A nanobody against a heavy metal-binding domain-containing protein

The nanobody covers a surface where β-strands run alongside a helix in a heavy metal-binding domain-containing protein from Oscillospiraceae. The strands offer backbone hydrogen bonds and aromatic side chains, while the helix presents small hydrophobic residues and glutamates.

The target sequence is: MLITTTDTLQGVEIKEYIGLVYGISQDVTGGIGKTGNKLMAKTMEPLKEALQAAGEEVGADAIIGLRVDFEKGFARGTGTAVKLK

The starting nanobody is: QVQLQESGGGLVQAGGSLKLSCTASGLTPGLIVLGWFRQIARKKREFVASIDSFLGSINYLDSVKGRFIISRDDAKNTLYLQMNSLKPEDTAVYYCAASNYGTDNPERIRYSYWGQGTQVTVSS

The two are predicted to dock like this:
């Protein structure tokens, strides 16, 4: 399932705006360096999986307008589930 | 790994009250939607109540509205179900469930984590 930060998808029309989806993953302790970049990727992968699960439950083809917020101990993602033509 | 453990089940007379608890351990700060389900013998598991900390919403099965109260204590990582005015039809195994995702259509959420269940028996 495509997940993007943009409000539109190049070359594809949106058929239906389904609604809000959101997910959460454990935020890892960030660092300045190679280890920090690997830990950030480990945070984003479970978050993407949670958002994909949310999108699948509502029958979405894509999730647009992704926002990611970090709070103490976890990361949260929100987006809009859509159907594509 | 998130683990959920229910407690507080038992035998109670019709009209009585019972309070279920569900304690979560592991990576629990990542749980957004918490819920209670029940399974009557040989039937599909049915939704009872949920609390969504992202939307700030609470939902109930129609037949339990006004009798059951879902609540949570974040400091203790504990979910509760206060069950009042119990009826024999409420006899079931009650399950605690949790999800790390949600939607603005809460009846469609699939829960990723489940407890082992606690028996509630309501005698007439």
């Amino acid at each position: 399932m495509l997940i993007t930060t943009t409000d539109t998808l190049q070359g594809v029309e949106i058929k239906e705006y389904i609604g809000l989806v959101y997910g959460i993953s454990q935020d890892v302790t960030g660092g300045i360096g190679k280890t920090g970049n690997k830990l950030m990727a480990k945070t984003m992968e479970p978050l993407k999986e949670a958002l994909q699960a949310a999108g699948e439950e509502v029958g979405a083809d894509a999730i647009i307008g992704l926002r990611v917020d970090f709070e103490k101990g976890f990361a949260r993602g929100t987006g809009t589930a859509v159907k594509l033509k | 790994q998130v683990q959920l453990q229910e407690s507080g089940g038992g035998l109670v007379q019709a009209g009585g009250s019972l309070k279920l608890s569900c304690t979560a351990s592991g990576l629990t700060p990542g749980l957004i939607v918490l819920g209670w389900f029940r399974q009557i013998a040989r039937k599909k598991r049915e939704f009872v109540a949920s609390i969504d900390s992202f939307l700030g919403s609470i939902n109930y099965l129609d037949s339990v509205k006004g009798r059951f109260i879902i609540s949570r204590d974040d400091a203790k990582n504990t979910l509760y179900l206060q069950m009042n005015s119990l009826k024999p039809e409420d006899t079931a195994v009650y399950y605690c469930a949790a999800s790390n995702y949600g939607t603005d259509n809460p009846e469609r959420i699939r829960y990723s984590y489940w407890g082992q269940g606690t028996q509630v028996t309501v005698s007439s």

All structures here are predictions, and the binding outcomes are computed from them rather than measured. Numbering runs sequentially along each chain, without an antibody scheme.

At the start, binder CDR3 residues Asn100, Gly102 and Asp104 make backbone hydrogen bonds with target Ile24, Tyr22 and Leu20, respectively. Binder Tyr101, Thr103 and Arg110 meet the helix, and CDR1 and CDR2 gather around target Tyr22. Each mutant is built on and compared with the working design, the best so far.

Introduced together, D52V and T103I loosen predicted binding. Binder Asp52 hydrogen-bonds to and rests against target Tyr22, whereas valine makes no steady contact. Binder Ile103 keeps threonine's contacts with target Ala54 and Val58 but loses its backbone hydrogen bond to Tyr22. Either lost bond could account for the decline.

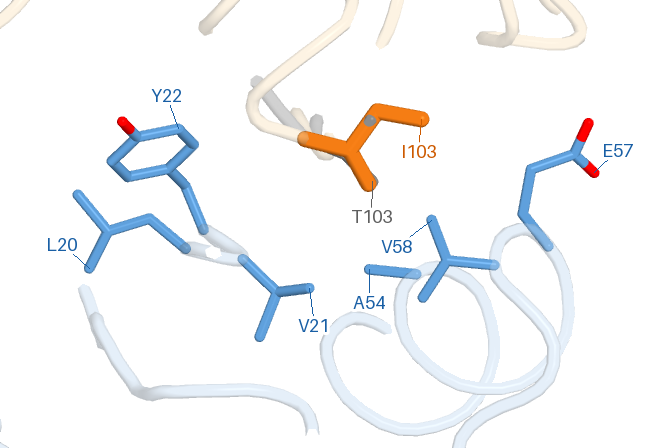
T103I near target Tyr22, Ala54 and Val58, with the old side chain gray, the new one orange and target residues blue. Throughout, dashed lines are the polar contacts of just the one model drawn; the discussion ignores those that don't recur across predictions.

The G102I, R110K mutant is predicted to bind far more loosely, and no reliable complex emerges. Binder Gly102 pairs with the backbone of target Tyr22, where a branched side chain may not fit. Binder Arg110 forms a salt bridge with target Glu57; lysine keeps the charge but has less reach.

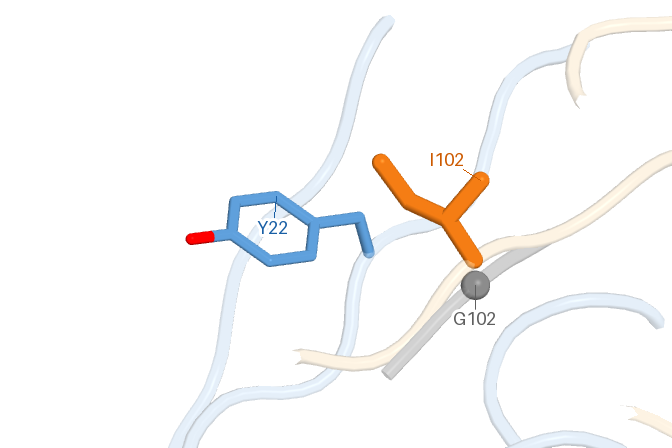
G102I beside target Tyr22.

With Y101V and D104F, modelled binding falls sharply, again without a credible placement. Binder Tyr101 lies across target Ala50, Ala53, Ala54 and Glu57, a span valine cannot cover. Binder Asp104 hydrogen-bonds to the backbone of target Leu20, which a phenylalanine side chain cannot do.

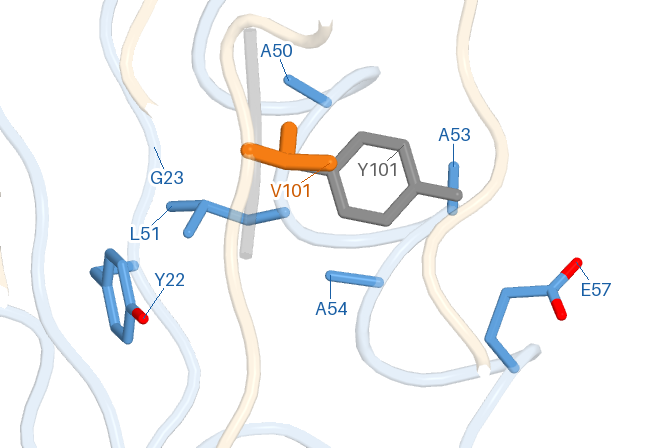
Y101V among target Ala50, Ala53, Ala54 and Glu57.

G30L with D104Q appears to boost predicted binding. Binder Gly30 only grazes target Ile24, but leucine settles against Ile24, Ser25 and Phe74, and neighboring binder Pro29 also reaches Phe74. Binder Gln104 loses the backbone pairing with target Leu20 but still hydrogen-bonds to its backbone and lies against it. Burying the hydrophobic patch is a plausible source of the gain, though the substitutions are not separated. Both enter the working design.

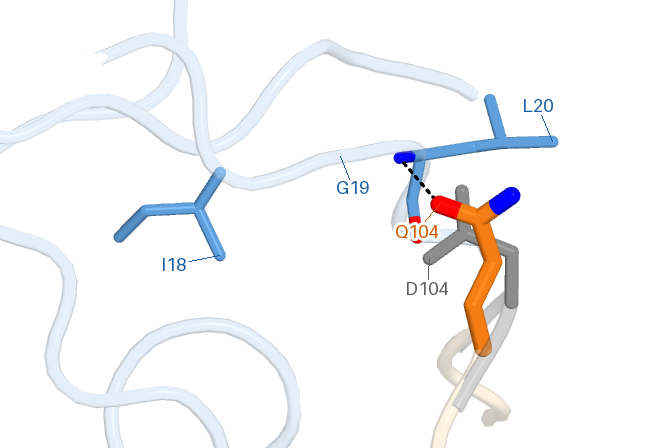
D104Q beside target Gly19 and Leu20.

T28I and S112N leave computed binding about the same. Neither binder position holds a steady target contact before or after, which probably explains the indifference. Neither substitution is kept.

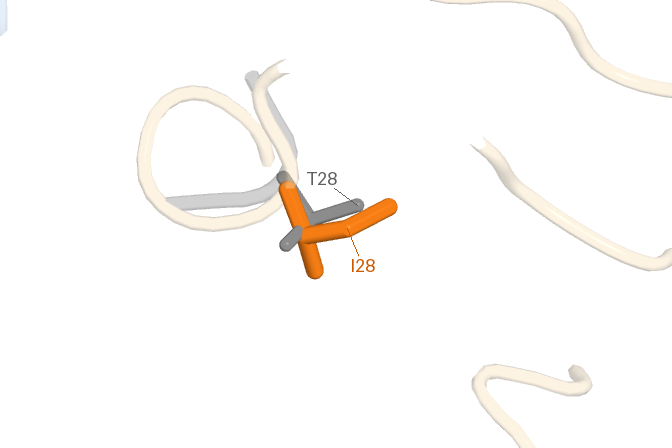
T28I, with no target residue close enough to be drawn.

The L55H, Y101V mutant is expected to bind more loosely. At binder position 55, histidine touches target Leu20 instead of the Tyr22 contacted by leucine. Binder Val101 meets target Gly23, Ala50 and Ala54 but gives up Ala53 and Glu57, and binder Thr103 and Gln104 lose hydrogen bonds to the strand. Since Y101V permits a complex here, its earlier partner D104F comes under suspicion, although the background has changed.

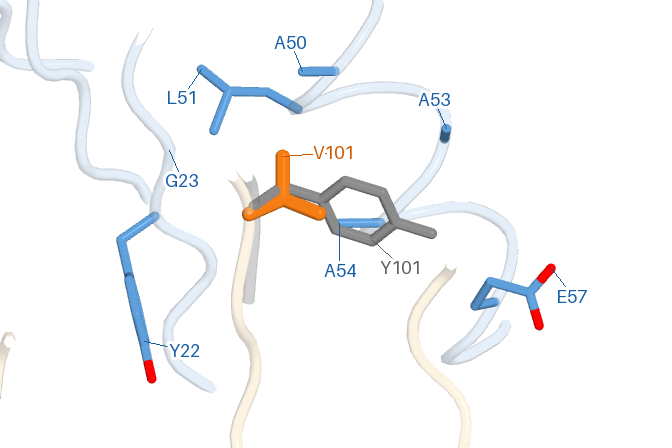
Y101V near target Gly23, Ala50 and Ala54.

After V33I and Y101G, predicted binding moves upward. Binder residue 33 only brushes target Tyr22 as either valine or isoleucine. Binder Gly101 gives up nearly all of tyrosine's contact with the helix, yet binder Arg108 now lies against target Glu57 and Val58, and Arg110 against Ala53. Removing the side chain altogether may let CDR3 settle in a way that valine does not, though V33I could contribute. Both are carried forward.

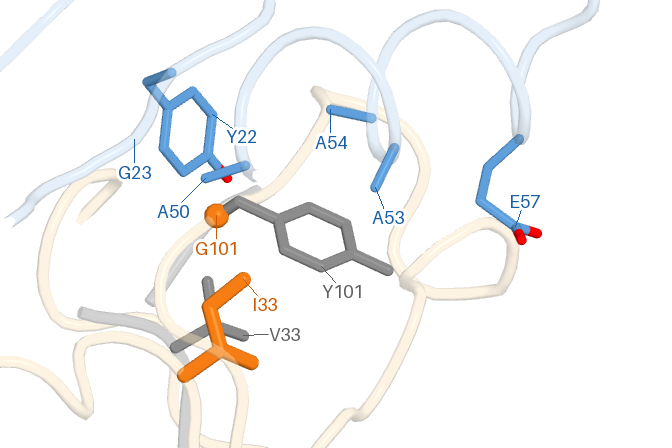
Y101G and V33I with target Tyr22, Gly23 and nearby helix residues, including Ala50 and Glu57.

I32Y with D52S appears to compromise modelled binding severely. Binder Ile32 sits on target Tyr22 and Ile24, whereas tyrosine contacts Gln26 instead, and binder Leu30 loses target Ile24 and Ser25. Binder Ser52 hardly reaches target Tyr22 and loses aspartate's hydrogen bond. The ring may displace CDR1 just as CDR2 loses an anchor.

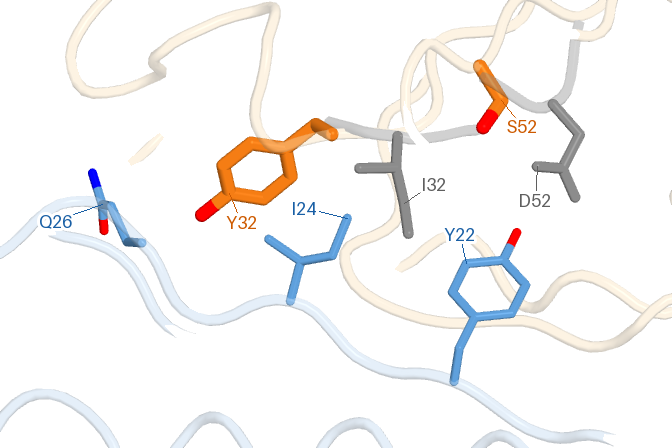
I32Y and D52S around target Tyr22, Ile24 and Gln26.

G102T and R110V greatly loosen predicted binding, leaving no dependable pose. Threonine puts a branched side chain where binder Gly102 pairs with target Tyr22. Valine cannot replace the salt bridges that binder Arg110 now makes with both target Glu56 and Glu57. Either could be responsible.

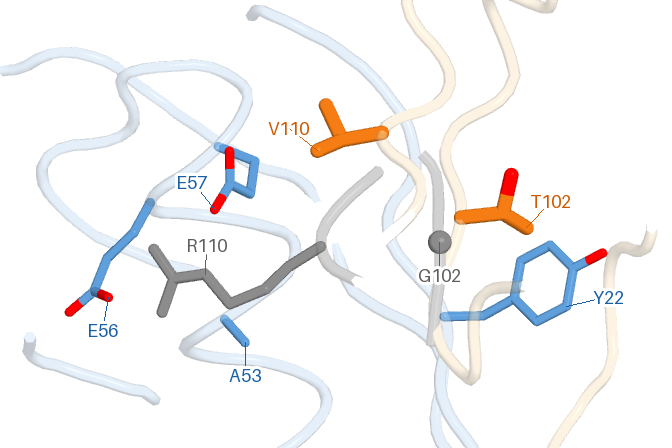
G102T and R110V with target Tyr22, Ala53, Glu56 and Glu57.

The P29R, I32F mutant has looser computed binding than the working design. Binder Arg29 trades proline's contact with target Phe74 for a hydrogen bond to the Lys72 backbone. Binder Phe32 keeps target Ile24 and gains Phe74 but leaves Tyr22, to which binder Thr103 also loses its hydrogen bond. Both rings tried at binder position 32 abandon target Tyr22, suggesting that isoleucine fits better.

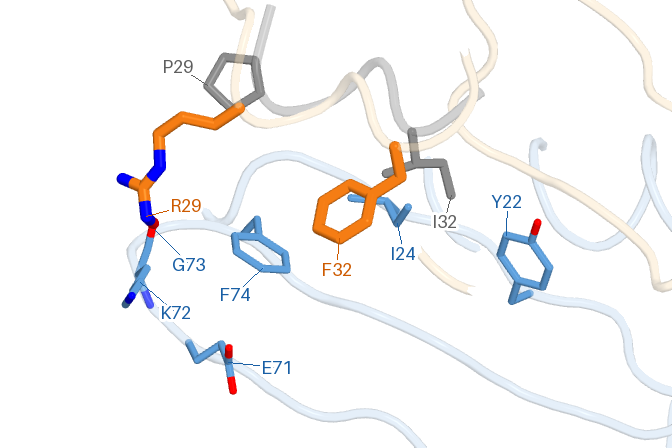
I32F and P29R near target Tyr22, Ile24, Lys72 and Phe74.

With I33Y and F54L, computed binding drops steeply and the complex cannot be placed with confidence. Binder Ile33 has little target contact, so tyrosine may disturb the nanobody's own packing. Binder Phe54 covers target Tyr22 and Thr78, where leucine would offer less surface and no aromatic ring.

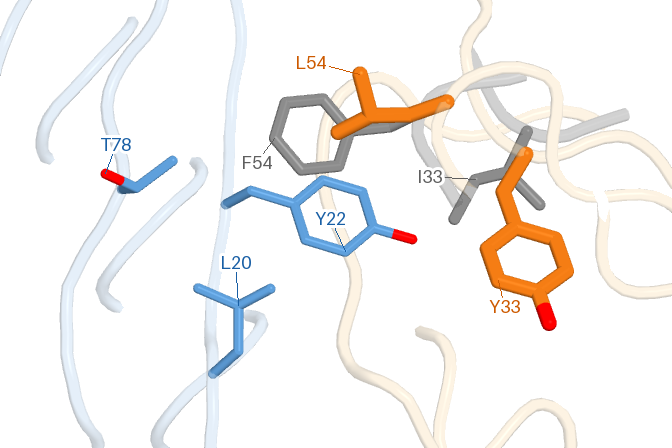
F54L and I33Y near target Leu20, Tyr22 and Thr78.

P29E with R108P appears to weaken predicted binding greatly. Binder Glu29 still touches target Phe74, but brings a charge to a hydrophobic patch. Binder Pro108 only skims target Glu57, losing arginine's packing against Glu57 and Val58. Proline may also constrain CDR3, since the lost contacts alone hardly explain so large a fall.

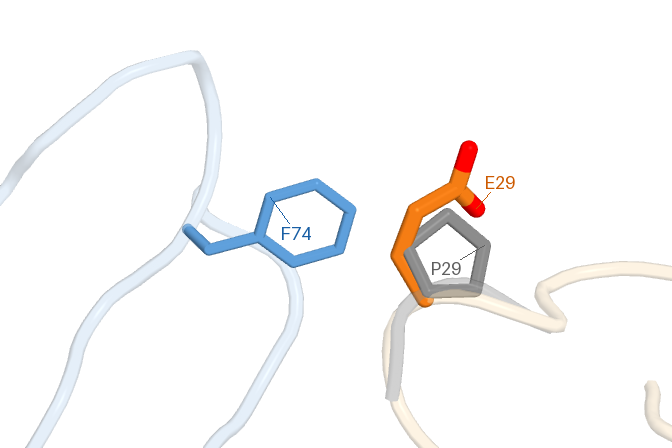
P29E beside target Phe74.

D52E and R110K sharply loosen modelled binding, with no trustworthy complex. Both preserve charge but alter geometry. Glutamate may overshoot binder Asp52's hydrogen bond to target Tyr22, and lysine lacks the broad guanidinium group with which binder Arg110 engages target Glu56 and Glu57.

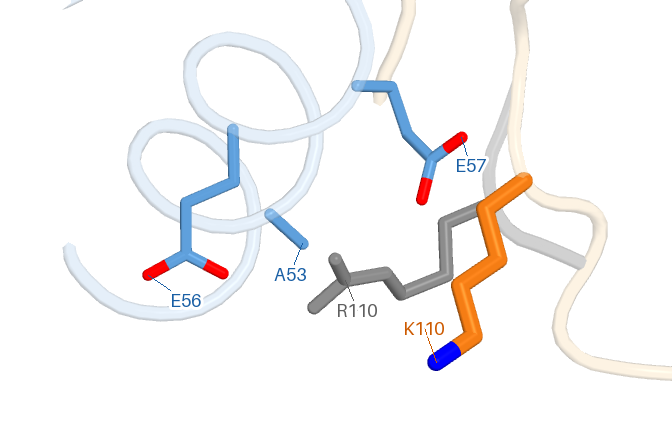
R110K facing target Ala53, Glu56 and Glu57.

The T103V, R110F mutant is predicted to bind more loosely. Binder Val103 keeps threonine's contacts, including the backbone hydrogen bond, and adds target Val21. Binder Phe110 still rests on target Ala53 and Glu57 but forms no salt bridges, and binder Gln104 loses its hydrogen bond to target Leu20. The missing charge is a plausible cause, though the complex survives without it.

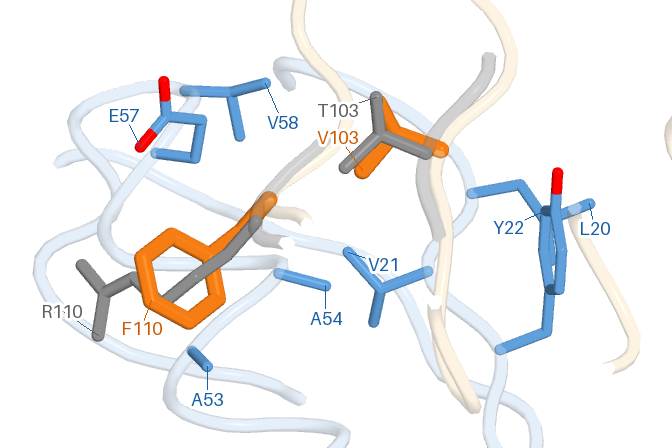
T103V and R110F with target Val21, Tyr22, Ala53, Glu56 and Glu57.

After L55M and R108N, expected binding moves downward. Binder Met55 contacts target Tyr22 as leucine does, while binder Asn108 keeps target Glu57 and Val58 and adds a hydrogen bond to the Glu57 backbone. These contacts do not explain the decline, though losing a positive charge beside the acidic helix may matter.

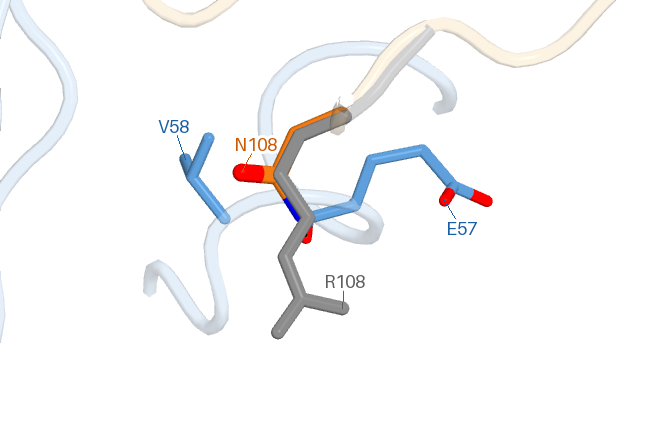
R108N beside target Glu57 and Val58.

G102R with I109V appears to compromise predicted binding severely, and no convincing arrangement remains. Binder Ile109 scarcely meets target Glu57, and valine is a modest change. Suspicion falls on binder position 102, which pairs with target Tyr22: every replacement of its glycine accompanies loss of the pose, although always alongside another substitution.

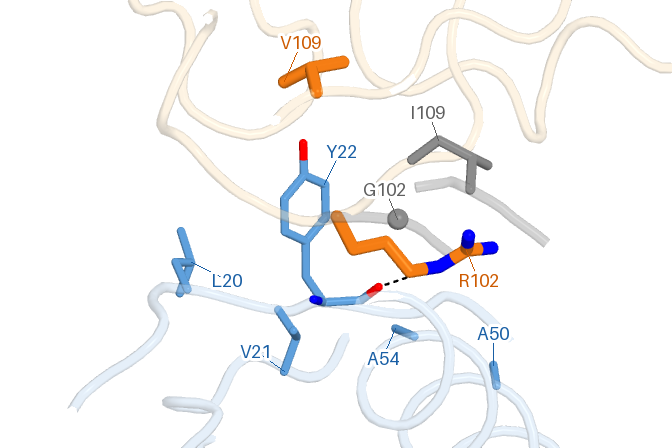
G102R and I109V near target Val21, Tyr22, Ala50 and Ala54.

The best design overall carries G30L, V33I, Y101G and D104Q. It is predicted to bind far better than the starting nanobody, with moderate confidence in the interface.

Its sequence is: QVQLQESGGGLVQAGGSLKLSCTASGLTPLLIILGWFRQIARKKREFVASIDSFLGSINYLDSVKGRFIISRDDAKNTLYLQMNSLKPEDTAVYYCAASNGGTQNPERIRYSYWGQGTQVTVSS

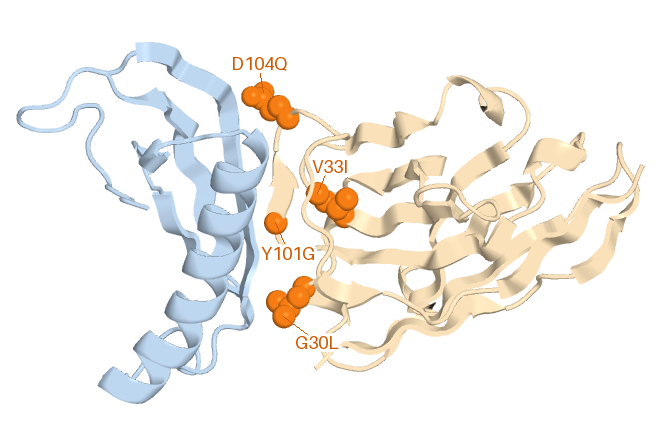
The final complex, with the target pale blue, the binder pale orange and side chains that differ from the start as orange spheres.

The predictions favor a CDR3 lying close along the target strand from Leu20 to Ile24, held by hydrogen bonds from binder Asn100, Gly102, Thr103 and Gln104, with glycine at 101 as well as 102. Around target Tyr22, they favor binder Asp52 as a hydrogen-bond partner and Ile32, Phe54 and Leu55 as hydrophobic cover. Target Ile24 and Phe74 suit the nonpolar binder Leu30 and Pro29, while the acidic helix suits arginines at binder 108 and 110.

Because every substitution comes paired, individual preferences remain inferences. On that basis, the predictions argue against any side chain at binder 102, rings at 32 or 33, charge at 29, and replacing Asp52 or either arginine, even where the charge is preserved.